Editing a minibinder against a COQ10 START domain protein

The target is a coenzyme Q-binding protein of the COQ10 START domain family, from an unclassified Elusimicrobiota bacterium.

Target sequence: MLNLSRRILISAPKESVRLYLRDLEKMAEYEQKLDKVDQVSYPDAQSGFVEVSGKFLGVPWRGAFKTEFTNDGGYHAEMVRGPLPMVRNIRLRPVLGGTMVTHQEHYYFPRFLWPVAYMLRGRLERNVDKGLGVIKEGAERLHRRLQIEQIGP

The site is largely hydrophobic. It spans target residues F56 to W61, a loop around P83, and the loop from P110 to L113, which leads into a helical stretch carrying W114, P115, V116, Y118, M119 and R123.

The binder has four helices and 89 residues, and starts as: MEDLLEDFDLEKELGSLIIDFFENGGNDSKEQKSKFKNFFDKLLKKKTGSEEKVKRLKDKFAKIIKSSDDLSPEELMKAYMDLFKEIEQ

A model of the two together, with the target as the first chain:
Amino acid sequence: MLNLSRRILISAPKESVRLYLRDLEKMAEYEQKLDKVDQVSYPDAQSGFVEVSGKFLGVPWRGAFKTEFTNDGGYHAEMVRGPLPMVRNIRLRPVLGGTMVTHQEHYYFPRFLWPVAYMLRGRLERNVDKGLGVIKEGAERLHRRLQIEQIGP
Amino acid sequence: MEDLLEDFDLEKELGSLIIDFFENGGNDSKEQKSKFKNFFDKLLKKKTGSEEKVKRLKDKFAKIIKSSDDLSPEELMKAYMDLFKEIEQ
Repeated sequence: MLNLSRRILISAPKESVRLYLRDLEKMAEYEQKLDKVDQVSYPDAQSGFVEVSGKFLGVPWRGAFKTEFTNDGGYHAEMVRGPLPMVRNIRLRPVLGGTMVTHQEHYYFPRFLWPVAYMLRGRLERNVDKGLGVIKEGAERLHRRLQIEQIGP
Repeated sequence: MEDLLEDFDLEKELGSLIIDFFENGGNDSKEQKSKFKNFFDKLLKKKTGSEEKVKRLKDKFAKIIKSSDDLSPEELMKAYMDLFKEIEQ
């Protein structure tokens, strides 16, 4: 088993981060293991189902995530189809100056593969950090766009 | 750790092994364990220039696997961490 937790301060209101993250079509923008989102459906107001294509260590794969939006504006996602048994949690907390975003991932490696989990840890952490950077840019851009629309052209 | 996999051929080989393992049900069969053992042998040979060091590290790895059910999760992860640190020396 491998557990990761990374965070970033985003200079935007929590609502702007929430709006960016609720658009599940954007998951492939920030999730480094994904090449594209193939299909999204929203079974109800609190959940999404995301079919994806991606690469893991340079090897292509396909899968699906069951996503549940949380009250803080983030989400919990579980891989329900695919070769990578993992869970993602993105959590939002308003702070002075913006929003603190925490991205957690849990990979369920059996004990004999824990050497592999150790070898991959640094790379997976860097990929999560890159993804948090993309979320930051996307949410801050969305925030600036909304401010312009309120003021008008 | 990134140094151990900076060779893209090793990276793709590991990725294929992991994906194949989970796509075949995630069973830790003797065949699957052998594939990962062979990968680690290749990694050790590539990262060390000494056949004596490769043999010593393979023996350490085998001992960790053999005792893995008797170790706590923390003890097992530390044992692998110490092994990988020695590989990088």

All structures and binding effects here are computed, not measured. Each mutant is made from, and compared with, the best design so far, called the template. Edits are always to the binder.

1. M1I, K12M, F40Y and F84Y come first. M1, F40 and F84 all touch target M119, the phenylalanines also cover P115, and K12 grazes target L57 to V59. Computationally, this mutant binds less well than the starting design. The tyrosines hydrogen-bond to the backbone of target F112 and P115, but binder positions 1, 81 and 84 lose target Y118. The new bonds may not repay that lost packing.

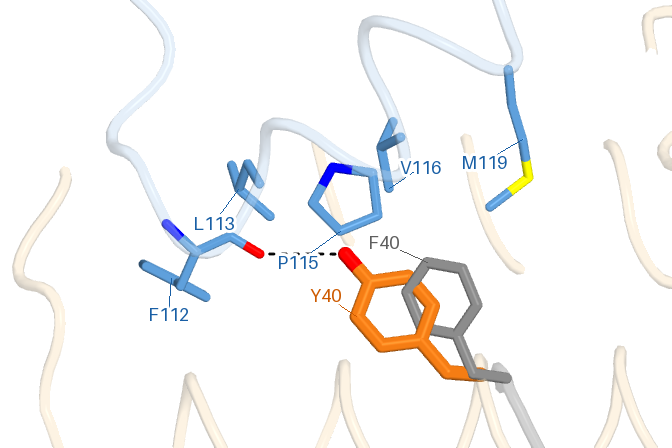
F40Y beside target F112, P115, V116 and M119, with the old side chain gray, the new one orange and target residues blue. Dashes in these pictures mark polar contacts in a single prediction; the text goes by what most predictions agree on, which may be fewer bonds.

2. F22Y and M81T alter a ring lying against target P83, P85, F109 and P110, and a methionine resting on target Y118. Predicted binding is about the same, so the template stays. Y22 leaves target F109 and P110 for L84 and a hydrogen bond to the Y108 backbone, while T81 makes no lasting contact. Gains and losses may cancel.

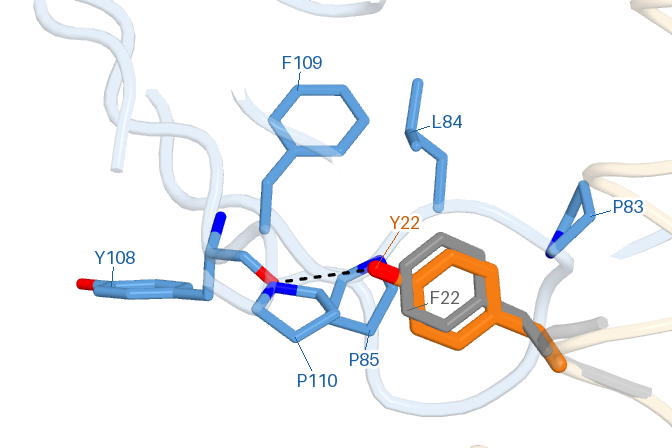
F22Y near target P83, P85, Y108 and F109.

3. F22Y is paired with V54A and I65F, two helix 3 positions with no stable target contact. This variant is predicted to outperform the template and replaces it. Y22 lies against target P83, L84 and P85, A54 stays clear, and F65 reaches target F112. That added aromatic contact is a plausible source of the gain, though it is not tested alone.

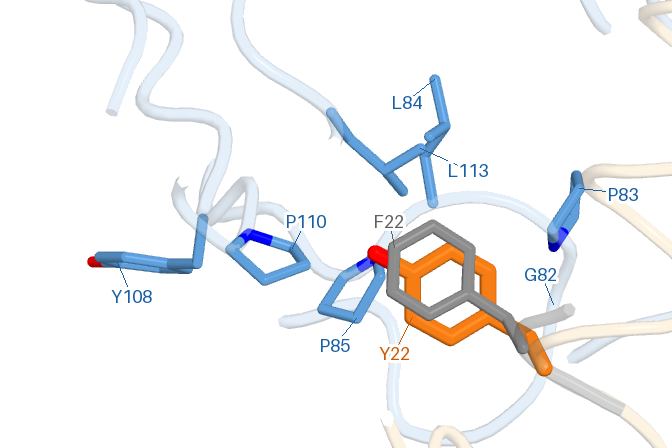
F22Y with target P83, L84, P85 and Y108.

4. In L4F, I18S, F65Y and S72A, the original residues meet target M119, F56 and L84, F112, and marginally R111, respectively. The model suggests binding diminishes. Most contacts persist, but S18 keeps only target F56. A small polar side chain probably fills this hydrophobic spot poorly.

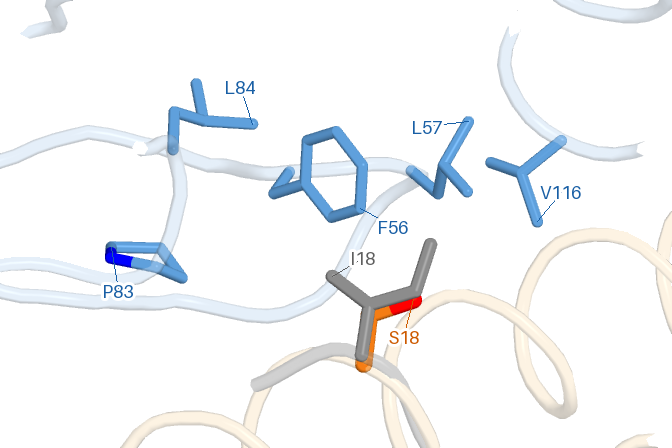
I18S near target F56, L84 and V116.

5. E11R and I18L change a glutamate that touches target L57 and forms a salt bridge with R123, and the isoleucine against target F56 and L84. The pair enhances predicted affinity and is carried forward. L18 now bridges target F56 and V116, perhaps a better fit. R11 keeps target L57 but puts a positive charge near R123, so the salt bridge appears dispensable.

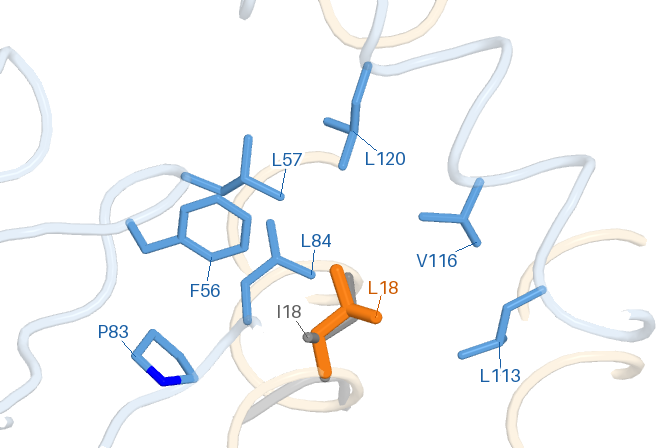
I18L among target F56, L84, L113 and V116.

6. Next are R11G, D69H, P73G and Y80F. R11 rests on target L57, D69 grazes R111, and P73 and Y80 flank target W114, with Y80 also on P115. The modelled grip is worse. F80 keeps the tyrosine's partners and H69 loses touch, while both glycines barely reach the target. Removing those side chains likely costs packing and may loosen their helices.

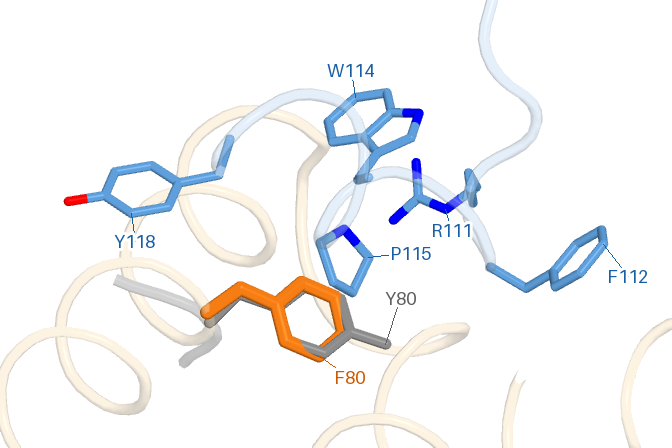
Y80F beside target W114, P115 and Y118.

7. R11Y and F21Y replace the arginine on target L57 and a ring against target P110, L113 and F112. In the computation, this mutant compares unfavorably with the template. Y11 contacts target L57 and R123, Y21 keeps the same neighbors, and binder K12 loses target V59. The contacts give no clear explanation, though a hydroxyl may be unwelcome among nonpolar residues.

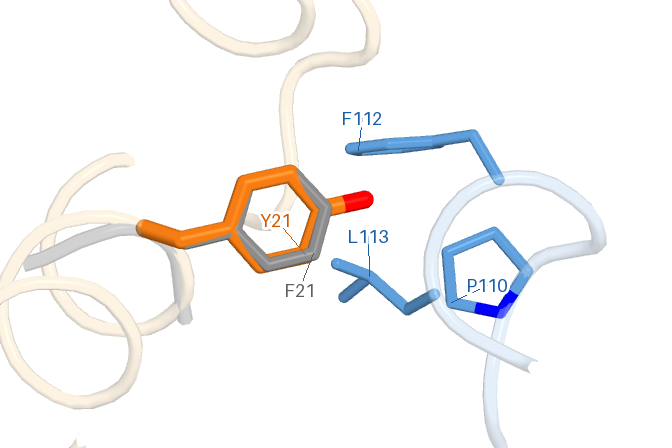
F21Y against target P110, F112 and L113.

8. L14F and L71A edit a leucine spanning target L57 and V116, and another whose backbone hydrogen-bonds to target R111. Binding is predicted to be much weaker. A71 preserves the bond, but F14 loses target L57, and binder K12 and F40 lose target G58 and V116. The ring may be too bulky here, or L71 may support the binder's own fold.

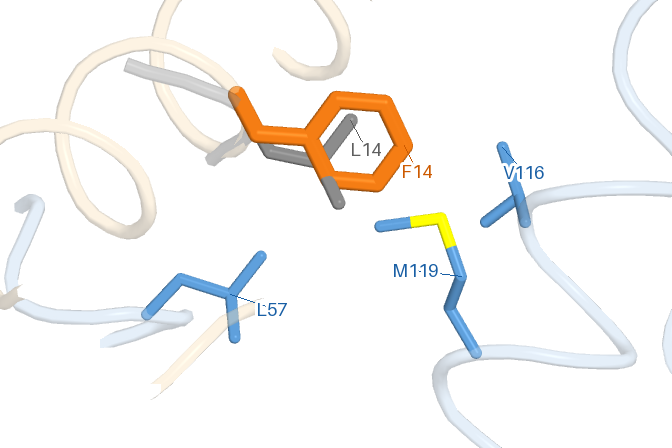
L14F near target L57, V116 and M119.

9. R11I, Y22L and F40D come together. R11 touches target L57, Y22 lies on target L84 and P85 and bonds to the Y108 backbone, and F40 covers target P115, V116 and M119. The variant performs far worse in prediction, with no reliable placement from which to read contacts. A charge replacing F40 on a hydrophobic surface is a chemical suspect, but only that.

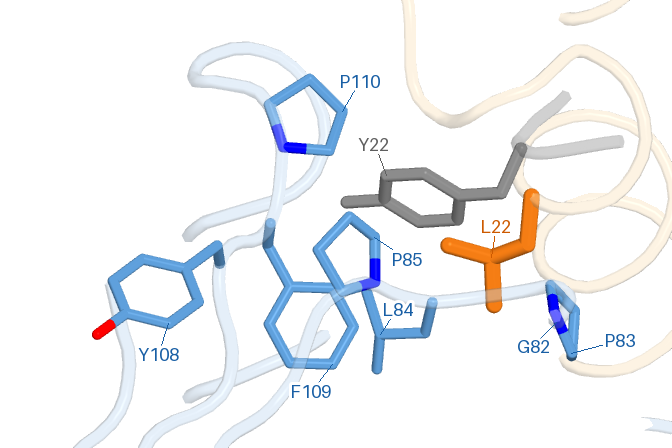
Y22L with target P83, L84, P85 and Y108.

10. G15Y, Y22F, F65I and L76Y involve a glycine skimming target F56, L57 and V59, the rings at the target's P85 loop and F112, and a leucine on target R111 and W114. The model indicates sharply diminished binding. Y15 adds packing on target F56, L57 and L120, and Y76 bonds to the R111 backbone. However, F22 loses the bond to target Y108 and I65 loses F112. Those losses, or crowding at position 15, could be responsible.

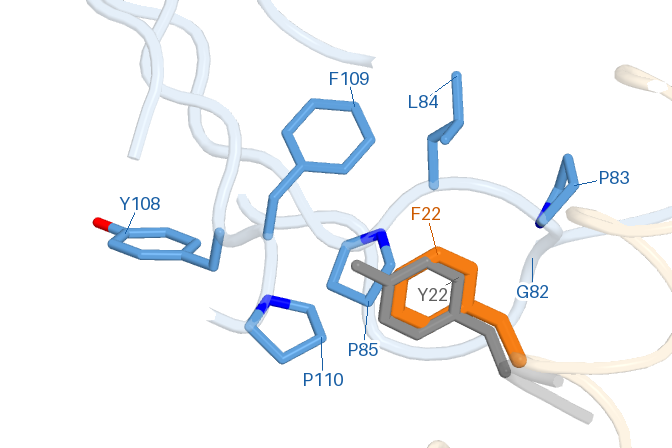
Y22F beside target P83, P85 and Y108.

11. L18V, Y80W and F84V change residues on target F56 and V116, on W114 and P115, and on P115, Y118 and M119, respectively. Computed affinity falls. W80 adds a hydrogen bond to the target R111 backbone and V84 keeps its partners, but V18 no longer reaches target V116. The smaller valines probably bury less surface.

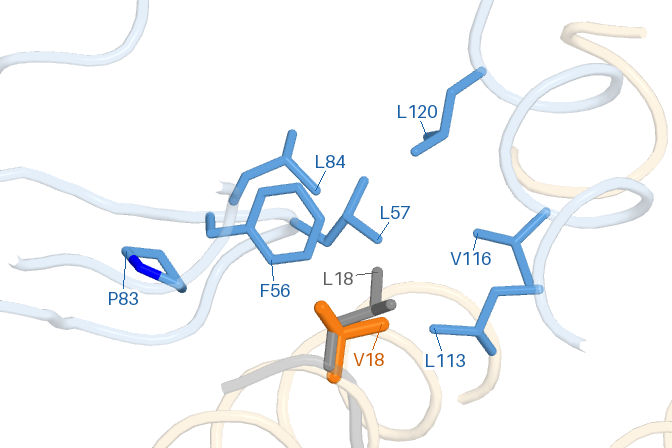
L18V near target F56, L113 and V116.

12. In D28P, M77K, M81T and E86D, D28 touches target F112, M77 grazes W114, M81 rests on Y118, and E86 has no regular partner. This binder is predicted to grip better and becomes the template. P28 stays on target F112 and D86 remains clear. The backbones of K77 and T81 hydrogen-bond to target Y118, and T81 also bonds through its side chain. Binder F36 gains target P115 and V116, though some packing is lost elsewhere. Anchoring Y118 may help, but T81 made no such bonds in mutant 2, so its role seems to depend on context.

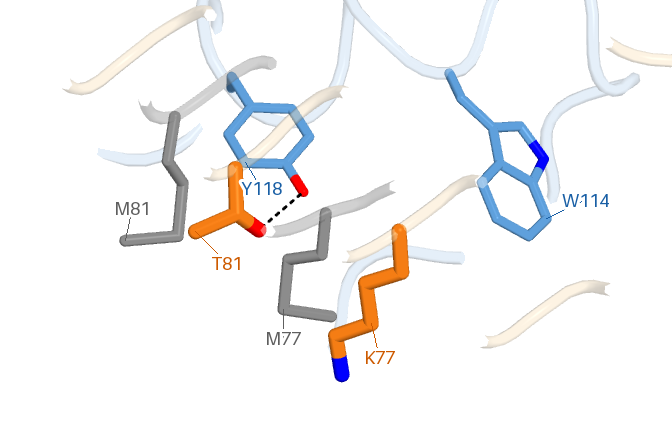
M81T and M77K beside target W114 and Y118.

13. R11E, K33Y, F65I and D69K follow. R11 lies against target L57 and R123, K33 and F65 against target F112, and D69 just reaches target R111. Computationally, the mutant binds far less well. E11 restores the salt bridge to target R123, but binder D3 loses its own. Y33 holds target F112, I65 barely does, and K69 loses contact. As in mutant 10, removing the ring at position 65 may be costly.

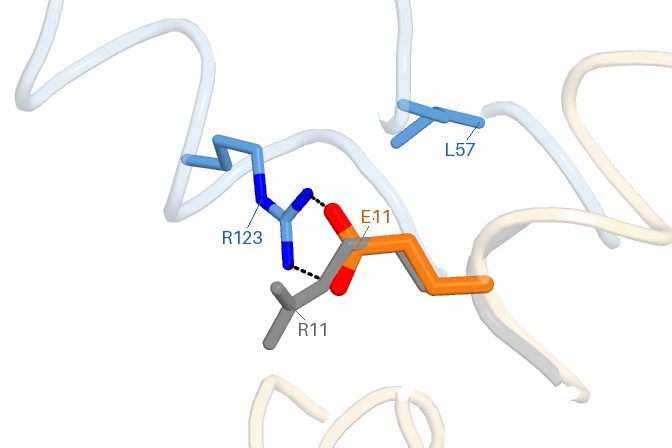
R11E with target L57 and R123.

14. L4I and Y22I alter a leucine grazing target M119 and the tyrosine now resting on target P83. Expected binding is much weaker. I4 settles on target M119 and I22 keeps P83, but binder F36 loses target M119, F40 loses P115, and T81 loses its backbone bond to Y118. Replacing the ring may shift the whole binder, although L4I could contribute.

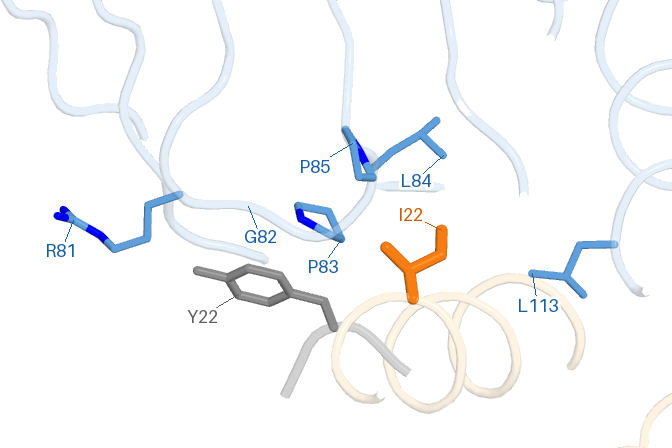
Y22I near target G82, P83, L84 and P85.

15. M1S, F8E and F61M lie at the margins, with only F61 lightly touching target P115. The variant is predicted to perform worse than the template. None of the new residues holds the target, and contacts elsewhere reshuffle without explaining the result. The phenylalanines may matter within the binder itself.

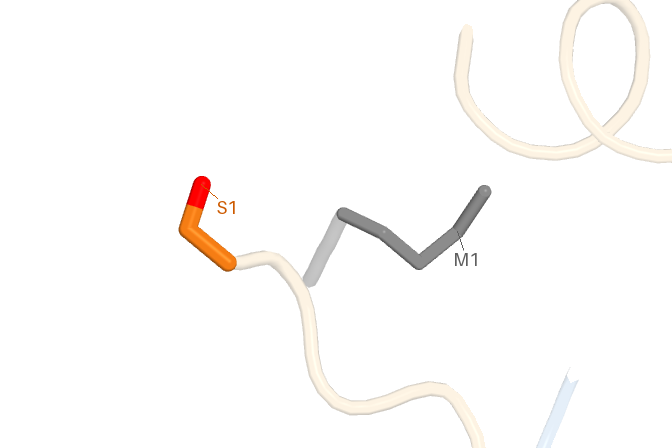
M1S, with the old binder laid onto the new pose and no target residue close enough to draw.

16. Q32W and F39Y change helix 2 residues that graze target F112 and rest on target M119, respectively. By the model's account, binding likely diminishes. Y39 keeps its partner and W32 covers target F112 and L113, but binder K33 and F36 lose target F112. The tryptophan seems to displace useful contacts.

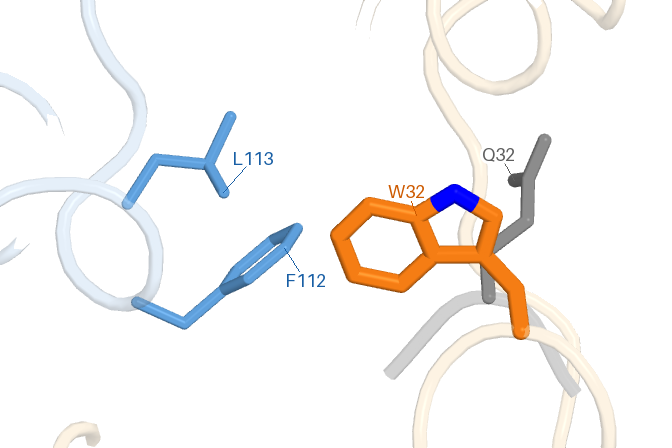
Q32W against target F112 and L113.

The best design is mutant 12, which carries E11R, I18L, F22Y, D28P, V54A, I65F, M77K, M81T and E86D. It is predicted to bind far better than the starting design, with a confidently modelled interface.

Final sequence: MEDLLEDFDLRKELGSLLIDFYENGGNPSKEQKSKFKNFFDKLLKKKTGSEEKAKRLKDKFAKIFKSSDDLSPEELKKAYTDLFKDIEQ

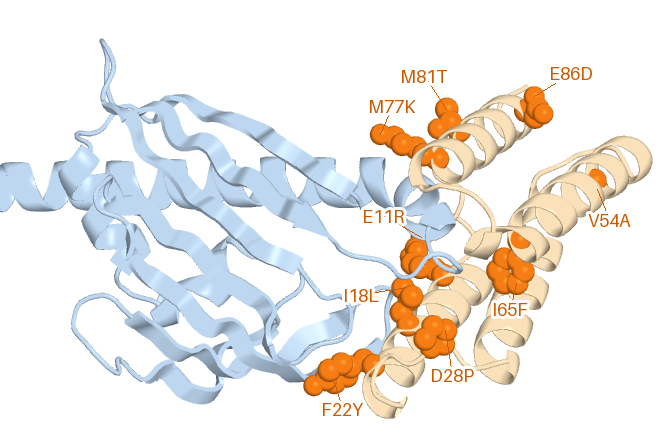
The final complex, with the target pale blue, the binder pale orange and side chains that differ from the start as orange spheres.

The predictions favor a binder that surrounds the target's hydrophobic stretch from F112 to M119 with aromatic side chains. Binder F21, F36 and F65 meet target F112, while F36, F40, Y80 and F84 cover target P115 and its neighbors. On helix 1, the favored choices are leucines at 14 and 18 for target L57 and F56, and tyrosine at 22 for the P83 loop. Polar contacts complete the interface: binder S68 and L71 bond through their backbones to target R111, K77 and T81 hold target Y118, and D3 pairs with target R123. Arginine at binder position 11 is part of the best combination despite the like charge nearby.

The predictions disfavor shrinking binder residue 18, removing the rings at 22 or 65, adding polarity at 21, 40 or 84, and adding bulk at 14, 15 or 32. Every edit was tested alongside others, so these are tendencies, and an extra hydrogen bond or salt bridge often fails to offset disturbed packing.